Substitutions in a minibinder against a Caenorhabditis elegans C-type lectin domain-containing protein

Target sequence: MLLLLAVSLLGTVTCQTCETGWSVQGLRASGFWCVKVFLGTYTQPQAQAQCEAVGATLSGIQSANDAQVFQSLGLAALGGQSGSFWIGARRRAACQTQRITADCTAQNSFEWTDDTVTGTDGFVWNDKQPDNSDLNSGCAVLLASGPPVQWGNGMWAGAKLDDHVCDFVDKTPANPRRIRGYICGKRSN

Starting binder, 65 residues: DEVEELIEEFLEMMLGQPVVGMTVDKMLEMLKYFLNKNGIDTSKVDPKFLKKAAEYILKKVEEKQ

Computed backbone of the complex, before any changes:
């Protein structure tokens, strides 16, 4: 009350707050970044539309630390169960039908659709990813898992990324990496 | 002084909302951003003082969470 009144009278202090239900994650080019994990079985474009409906975008990842944060939020939302979450990344047009090559590397094959992220430090891929094994994996997911999980021919570590088909609706209950939701971010008020 | 008042304002702002995955370095970046936006040239403030303030703020935020 008194502090808010003093700020009003001075008119110069900039407030940086996230709306109720969102958390301050850190600093982005736009200012303080607010994040929230949502559950739901959606394609990546549908998840993007859900974020937009609340004034947000699918969140990019600024660093390995951010990937760890998103895993923790995802695990909390899943009650400790493992699962994957859509994020704000798309494969570059030049790499859409390319596996990993000299021109399409792990660090440059994708770009953030969240225009507040700078650099490529957030591209923390699981082993051998983003391999584009089906030549159609234009989107990316983050795995939330305490211990690594076995699926197919590999072990998959949490807080790391995999490429994925954008239009995929995941209804595979046996897959410990099943896409269970998405991560939205927006600038603070 | 003005820097101390703004640091107190920043602390109250951070205590008033959920904060996730914070480190001392992230808190320091956010504190500098806030001070700069409110007219402080943080390049002219003792960096050890700012780091200690960020450490204190982080500890308080973690205690409340």
């Amino acid at each position: 009350m008194l502090l808010l009144l003093a700020v009003s009278l001075l008119g110069t202090v900039t407030c940086q707050t996230c709306e109720t239900g969102w958390s301050v994650q850190g600093l982005r080019a736009s200012g303080f970044w607010c994040v929230k994990v949502f559950l739901g079985t959606y394609t990546q474009p549908q998840a993007q539309a859900q974020c937009e409906a609340v004034g947000a975008t699918l969140s990019g990842i600024q660093s390995a630390n951010d990937a760890q944060v998103f895993q923790s939020l995802g695990l909390a939302a899943l009650g400790g169960q493992s699962g994957s979450f859509w994020i704000g990344a798309r494969r570059r047009a030049a790499c859409q039908t390319q596996r990993i090559t000299a021109d399409c590397t792990a660090q440059n094959s994708f770009e953030w659709t969240d225009d507040t992220v700078t650099g490529t430090d957030g591209f923390v891929w699981n082993d051998k990813q983003p391999d584009n094994s089906d030549l159609n994996s234009g989107c990316a997911v983050l795995l939330a898992s305490g211990p690594p999980v076995q699926w197919g021919n590999g072990m998959w570590a949490g807080a790391k990324l995999d490429d994925h088909v954008c239009d995929f609706v995941d209804k595979t209950p046996a897959n410990p990496r099943r896409i269970r939701g998405y991560i939205c971010g927006k600038r603070s008020n | 002084d003005e820097v101390e008042e703004l640091i107190e304002e920043f602390l109250e702002m951070m205590l008033g909302q959920p904060v996730v995955g914070m480190t001392v370095d992230k808190m320091l970046e956010m504190l500098k951003y806030f001070l700069n936006k409110n007219g402080i040239d943080t390049s002219k403030v003792d960096p050890k003082f700012l780091k200690k303030a960020a450490e204190y703020i982080l500890k308080k935020v973690e205690e409340k969470q």

The site comprised an N-terminal stretch of the target around V13–C18, a strand spanning S23–L27, the nearby G31 and F32, and a helical surface including N65, D66, V69 and L73. The binder faced it with helix 1, helix 2 and the loop between them. All structures and binding effects described here were predicted computationally; none was measured.

Each candidate was made from, and compared with, the best design so far, called the reference. Substitutions always refer to the binder, and target residues are identified as such.

1. M13I in helix 1 and V20W in the loop together weakened predicted binding. I13 met target C15 in place of Q16 and F32. W20 reached target S72 and kept L73, but gave up S23, Q25, V69 and a backbone hydrogen bond with V24. Either the shorter, branched isoleucine or the bulky indole may have fitted poorly. The starting design remained the reference.

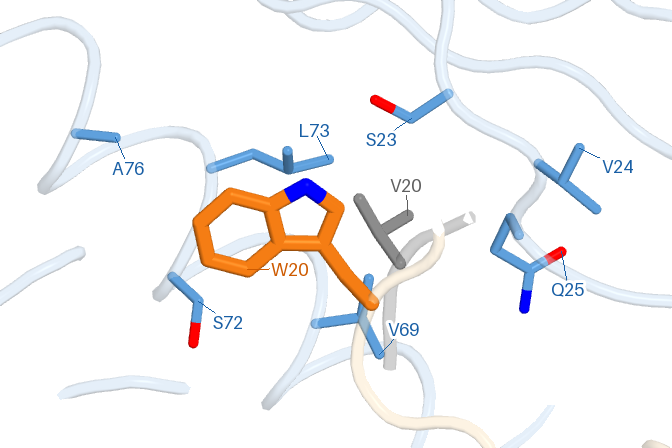
V20W, with the old side chain in gray, the new one in orange, and target residues including V69, S72 and L73 in blue. Dashes in these pictures mark polar contacts in a single prediction; the discussion ignores those that don't recur across predictions.

2. With M30L in helix 2, predicted binding was stronger. Both side chains lay against target G26 and F32, but leucine touched L27 where methionine had touched V24. Its compact, less flexible shape may have suited this hydrophobic patch better. This candidate became the reference.

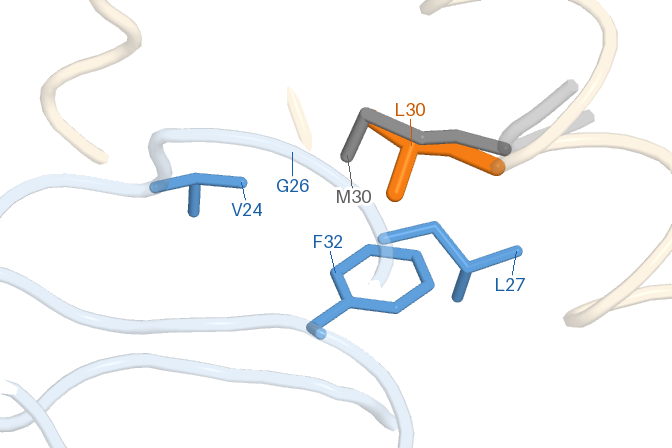
M30L beside target V24, G26, L27 and F32.

3. E9M in helix 1 and K26L in helix 2 gave weaker predicted binding. M9 gained packing against target L10 and V13. Leucine, however, could not reproduce the salt bridge from K26 to target D66 or its hydrogen bonds to N65 and the Q25 backbone. The binder loop also lost contacts with target S23 and V24. The individual effects were unresolved, and neither substitution was kept.

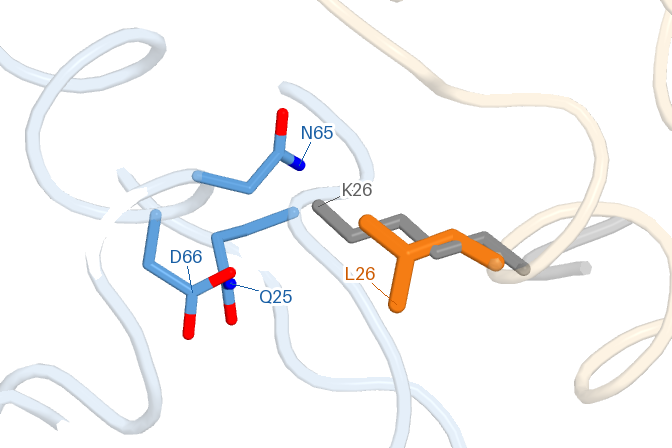
K26L beside target Q25, N65 and D66.

4. P18Q in the loop and E29D in helix 2 strengthened predicted binding. Q18 preserved the backbone hydrogen bond with target V24 but lost packing on S23, while D29 rested on target L27 as glutamate had. Binder Q17 traded a hydrogen bond to the target Q16 backbone for packing on C18, and binder V20 lost its contacts with target S23 and V24. These changes did not readily explain the gain. Both substitutions entered the reference.

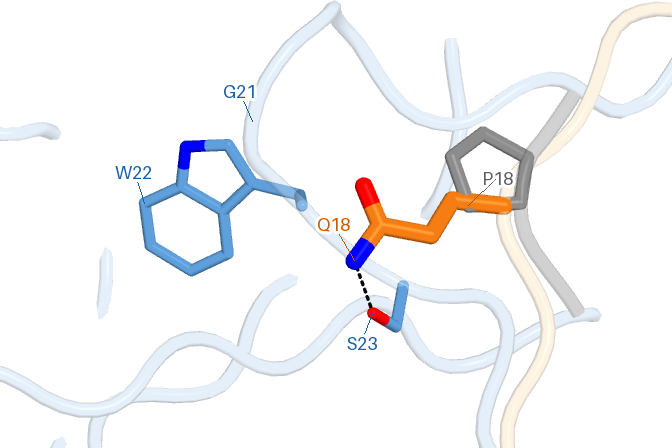
P18Q beside target G21, W22 and S23.

5. After V19I in the loop, predicted binding was essentially unchanged. Both residues only grazed target V24, so the extra carbon apparently found little to pack against. V19 was retained.

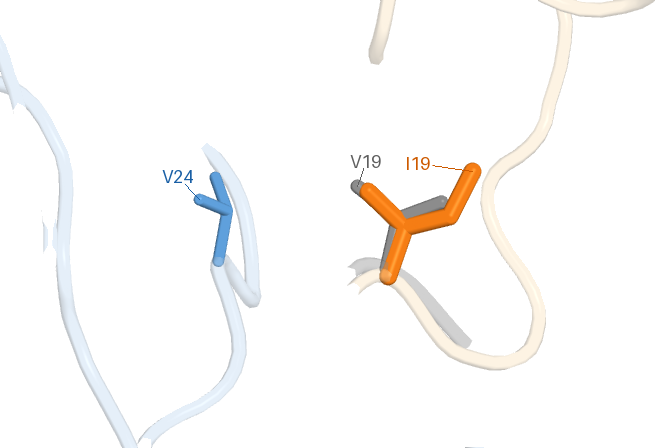
V19I beside target V24.

6. Predicted binding was stronger with G21R in the loop and I57T in helix 3. Glycine had scarcely met the target helix, whereas arginine laid its long side chain against target Q68 and V69. Position 57 had no persistent target contact in either form, and binder F10 lost its packing on target F32. The added surface at position 21 was the likelier explanation, although it was not tested alone. Both substitutions were carried forward.

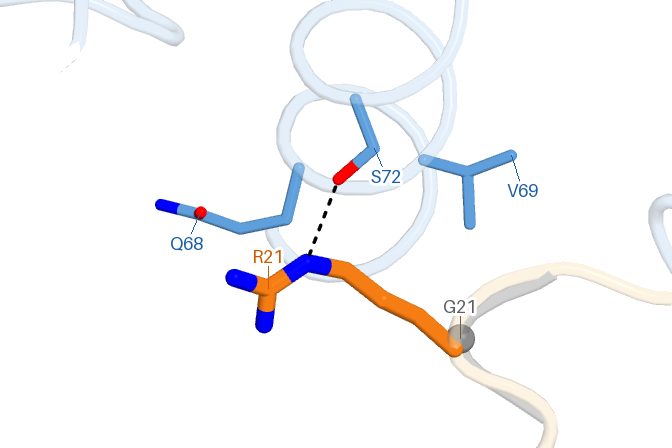
G21R beside target Q68, V69 and S72.

7. M13Y in helix 1 made predicted binding much weaker. In the reference, methionine touched target C15, Q16, T17 and F32; tyrosine kept only T17. Binder N38 also lost its packing on target V13 and T14. A flexible chain could apparently settle among these residues in a way that a rigid ring could not. The substitution was discarded.

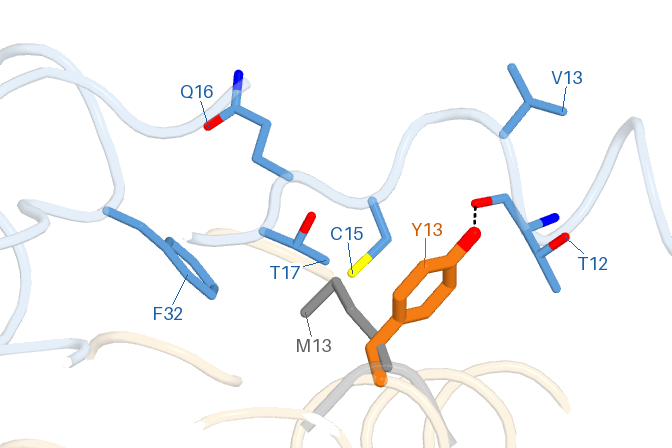
M13Y among target residues including C15, Q16, T17 and F32.

8. M14F in helix 1, combined with M22L in the loop, also gave much weaker predicted binding. F14 packed on target V24 and F32, which methionine had only brushed, while L22 loosened the contact that M22 had made with target V24. Crowding by the ring or loss of the methionine's fit could have been responsible, but the contacts did not settle this. Both methionines stayed.

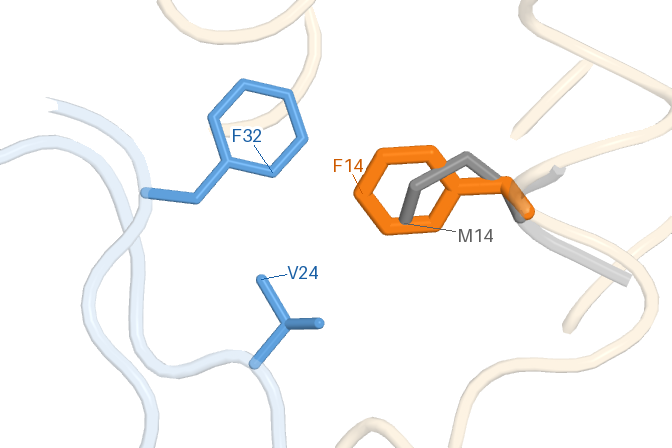
M14F beside target V24 and F32.

9. Predicted binding was far weaker with L30I in helix 2. In the current reference, leucine spanned target V24, G26, L27 and F32, whereas isoleucine reached only G26 and F32. Binder M13 also lost target T17. Because the two residues are isomers, shape was the likely cause: isoleucine branches closer to the backbone, which changes its reach and suits a helix less well. L30 was retained.

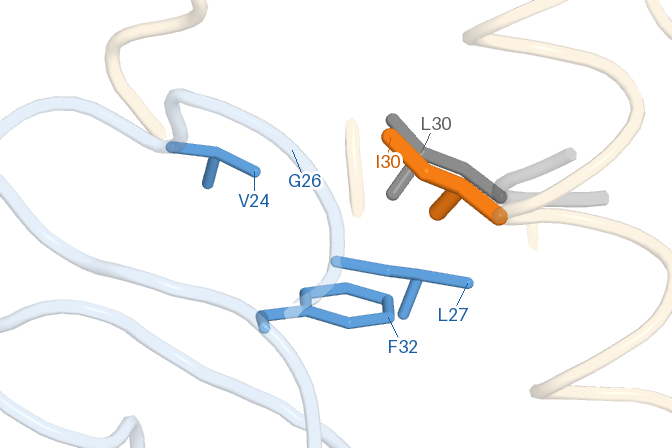
L30I beside target V24, G26, L27 and F32.

10. F10Y, V20S, K26T and F34I together produced weaker predicted binding. In helix 1, Y10 remained as marginal to target F32 as phenylalanine had been. In the loop, S20 gained a hydrogen bond to target S72 but lost packing on V69. In helix 2, T26 lacked the lysine's polar contacts, I34 shifted from target V13 to Q16 and F32, and binder N38 lost packing on target V13 and T14. No single cause could be assigned, and the set was dropped.

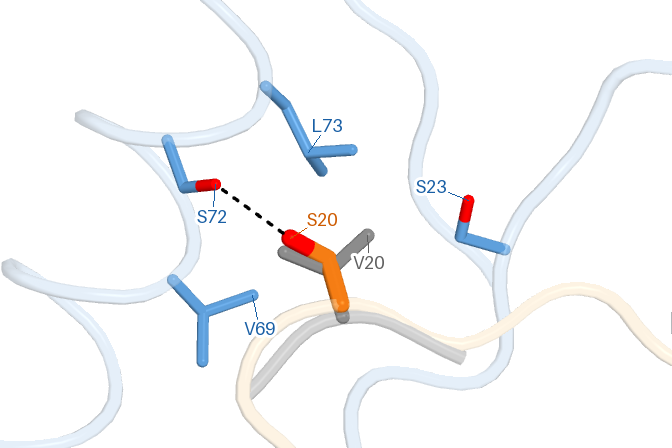
V20S beside target S23, V69, S72 and L73.

11. With L30V and Y33V, both in helix 2, predicted binding was much weaker. No reliable bound arrangement emerged, so new contacts could not be described. In the reference, L30 and Y33 jointly covered target L27 and F32, with Y33 also touching Q16 and G31. Two short valines probably left too little surface to seat the helix. The reference was unchanged.

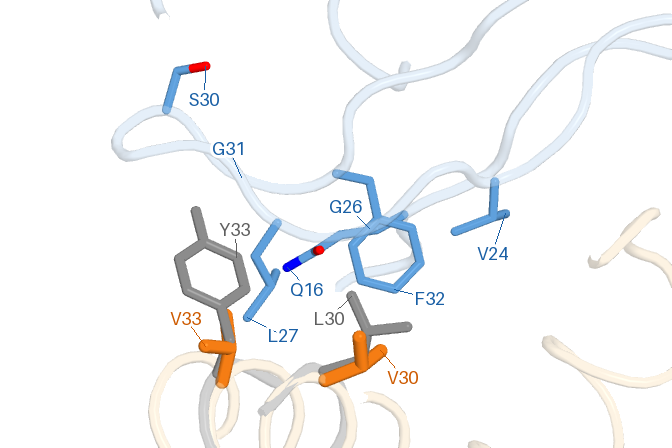
L30V and Y33V with target residues including V24, L27, G31 and F32.

12. K26E and L30M in helix 2 led to weaker predicted binding. E26 kept a hydrogen bond to target N65 but lost the bond to Q25 and the salt bridge with D66, whose negative charge might have repelled it. M30 touched the same four target residues as leucine, yet reversed the favorable substitution of candidate 2. Either could have contributed, and neither was kept.

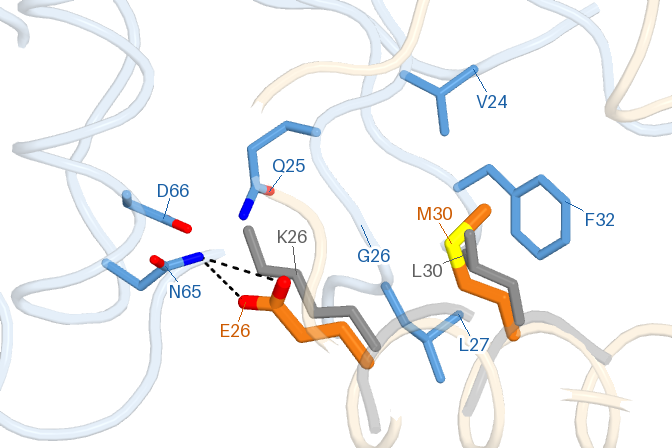
K26E and L30M with target residues including L27, F32, N65 and D66.

13. K26T alone, in helix 2, left predicted binding about the same. Threonine only skimmed target Q25, G26 and N65, forfeiting the salt bridge and both hydrogen bonds. Those interactions therefore seemed to add little net benefit, perhaps because water competes for the same groups. This also pointed to the other substitutions as the source of the decline in candidate 10. K26 stayed in the reference.

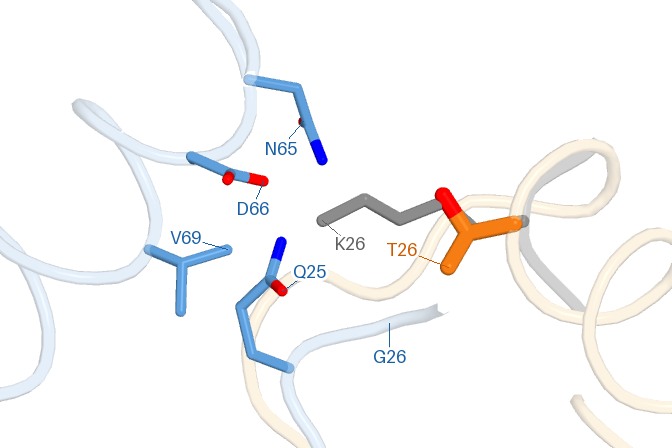
K26T beside target Q25, G26, N65 and D66.

14. Predicted binding was weaker with F34E and N38S in helix 2. E34 still touched target V13 and added Q16 and F32, but put a charge beside hydrophobic side chains. The shorter S38 lost the asparagine's packing on target V13 and T14 and its hydrogen bond to the T14 backbone. Both were plausible costs, and the pair was discarded.

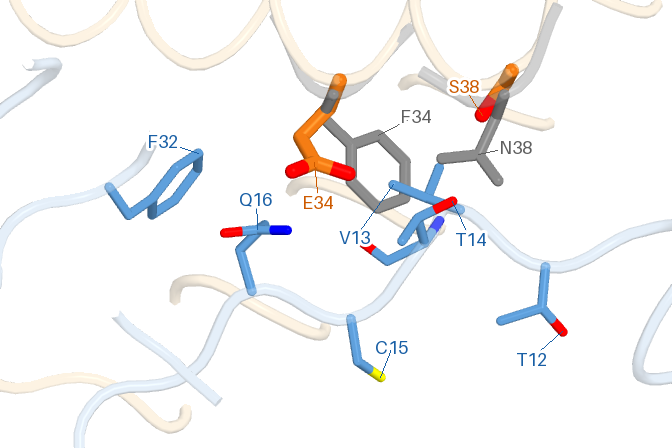
F34E and N38S with target residues including V13, T14, Q16 and F32.

15. E2A, E9R and F10Y in helix 1, with R21L in the loop, gave stronger predicted binding. Position 2 stayed clear of the target, R9 packed on target V13 as E9 had, and Y10 only grazed target F32. L21 kept the arginine's contacts with target Q68 and V69. Leucine may have matched the nonpolar valine better, and the binder became less negatively charged, but the unchanged contacts did not identify a cause. All four substitutions joined the reference.

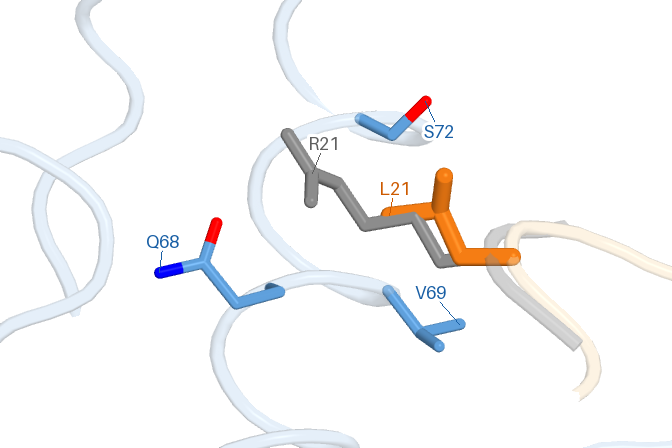
R21L beside target Q68, V69 and S72.

16. Y10A in helix 1 and F34L in helix 2 resulted in much weaker predicted binding. A10 made no lasting target contact, and L34 left target V13 for Q16 and F32. Binder M13 and M14 gained contacts, but binder R9, M13 and D29 lost target V13, C15 and L27, respectively. Removing two aromatic rings may have disturbed how the helices packed together and presented their side chains. Neither substitution was adopted.

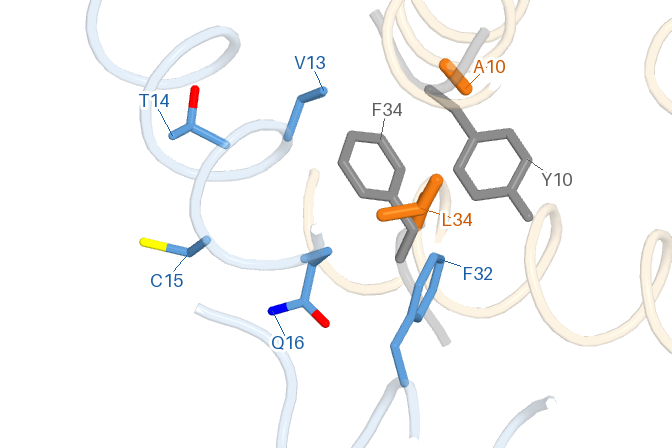
Y10A and F34L with target residues including V13, Q16 and F32.

Candidate 15 was the best design overall, with much stronger predicted binding than the start and a confidently modelled interface. It carried E2A, E9R, F10Y, P18Q, G21L, E29D, M30L and I57T.

Final binder sequence: DAVEELIERYLEMMLGQQVVLMTVDKMLDLLKYFLNKNGIDTSKVDPKFLKKAAEYTLKKVEEKQ

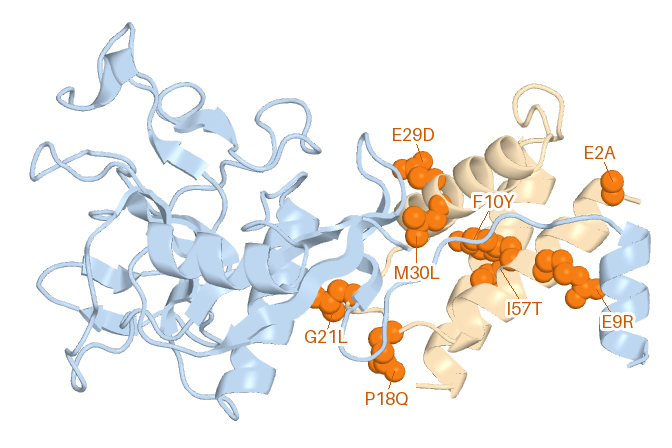
The whole final complex, with the target in pale blue, the binder in pale orange and the side chains that differ from the start as orange spheres.

The predictions favored well-fitted hydrophobic packing around target V24, L27 and F32. The clearest preferences, each supported by single substitutions, were for leucine over methionine or isoleucine at binder position 30 and for flexible methionine over tyrosine at position 13. Binder Y33 covered the same patch, and shortening it together with L30 was strongly disfavored.

On one flank, the favored designs placed V20 and a substantial side chain at position 21, finally leucine, against the target helix around V69, while Q17 and Q18 hydrogen-bonded to the target backbone. On the other, F34 and N38 held target V13 and T14. Replacements at positions 20, 34 and 38 always accompanied weaker predicted binding, although none was tested alone. Position 19 tolerated isoleucine, and position 26 tolerated threonine despite losing its salt bridge. Overall, the predictions argued against a bulky ring at position 13, branching near the backbone at position 30 and, less certainly, an acidic residue facing target D66 or removal of the aromatic rings at positions 10 and 34.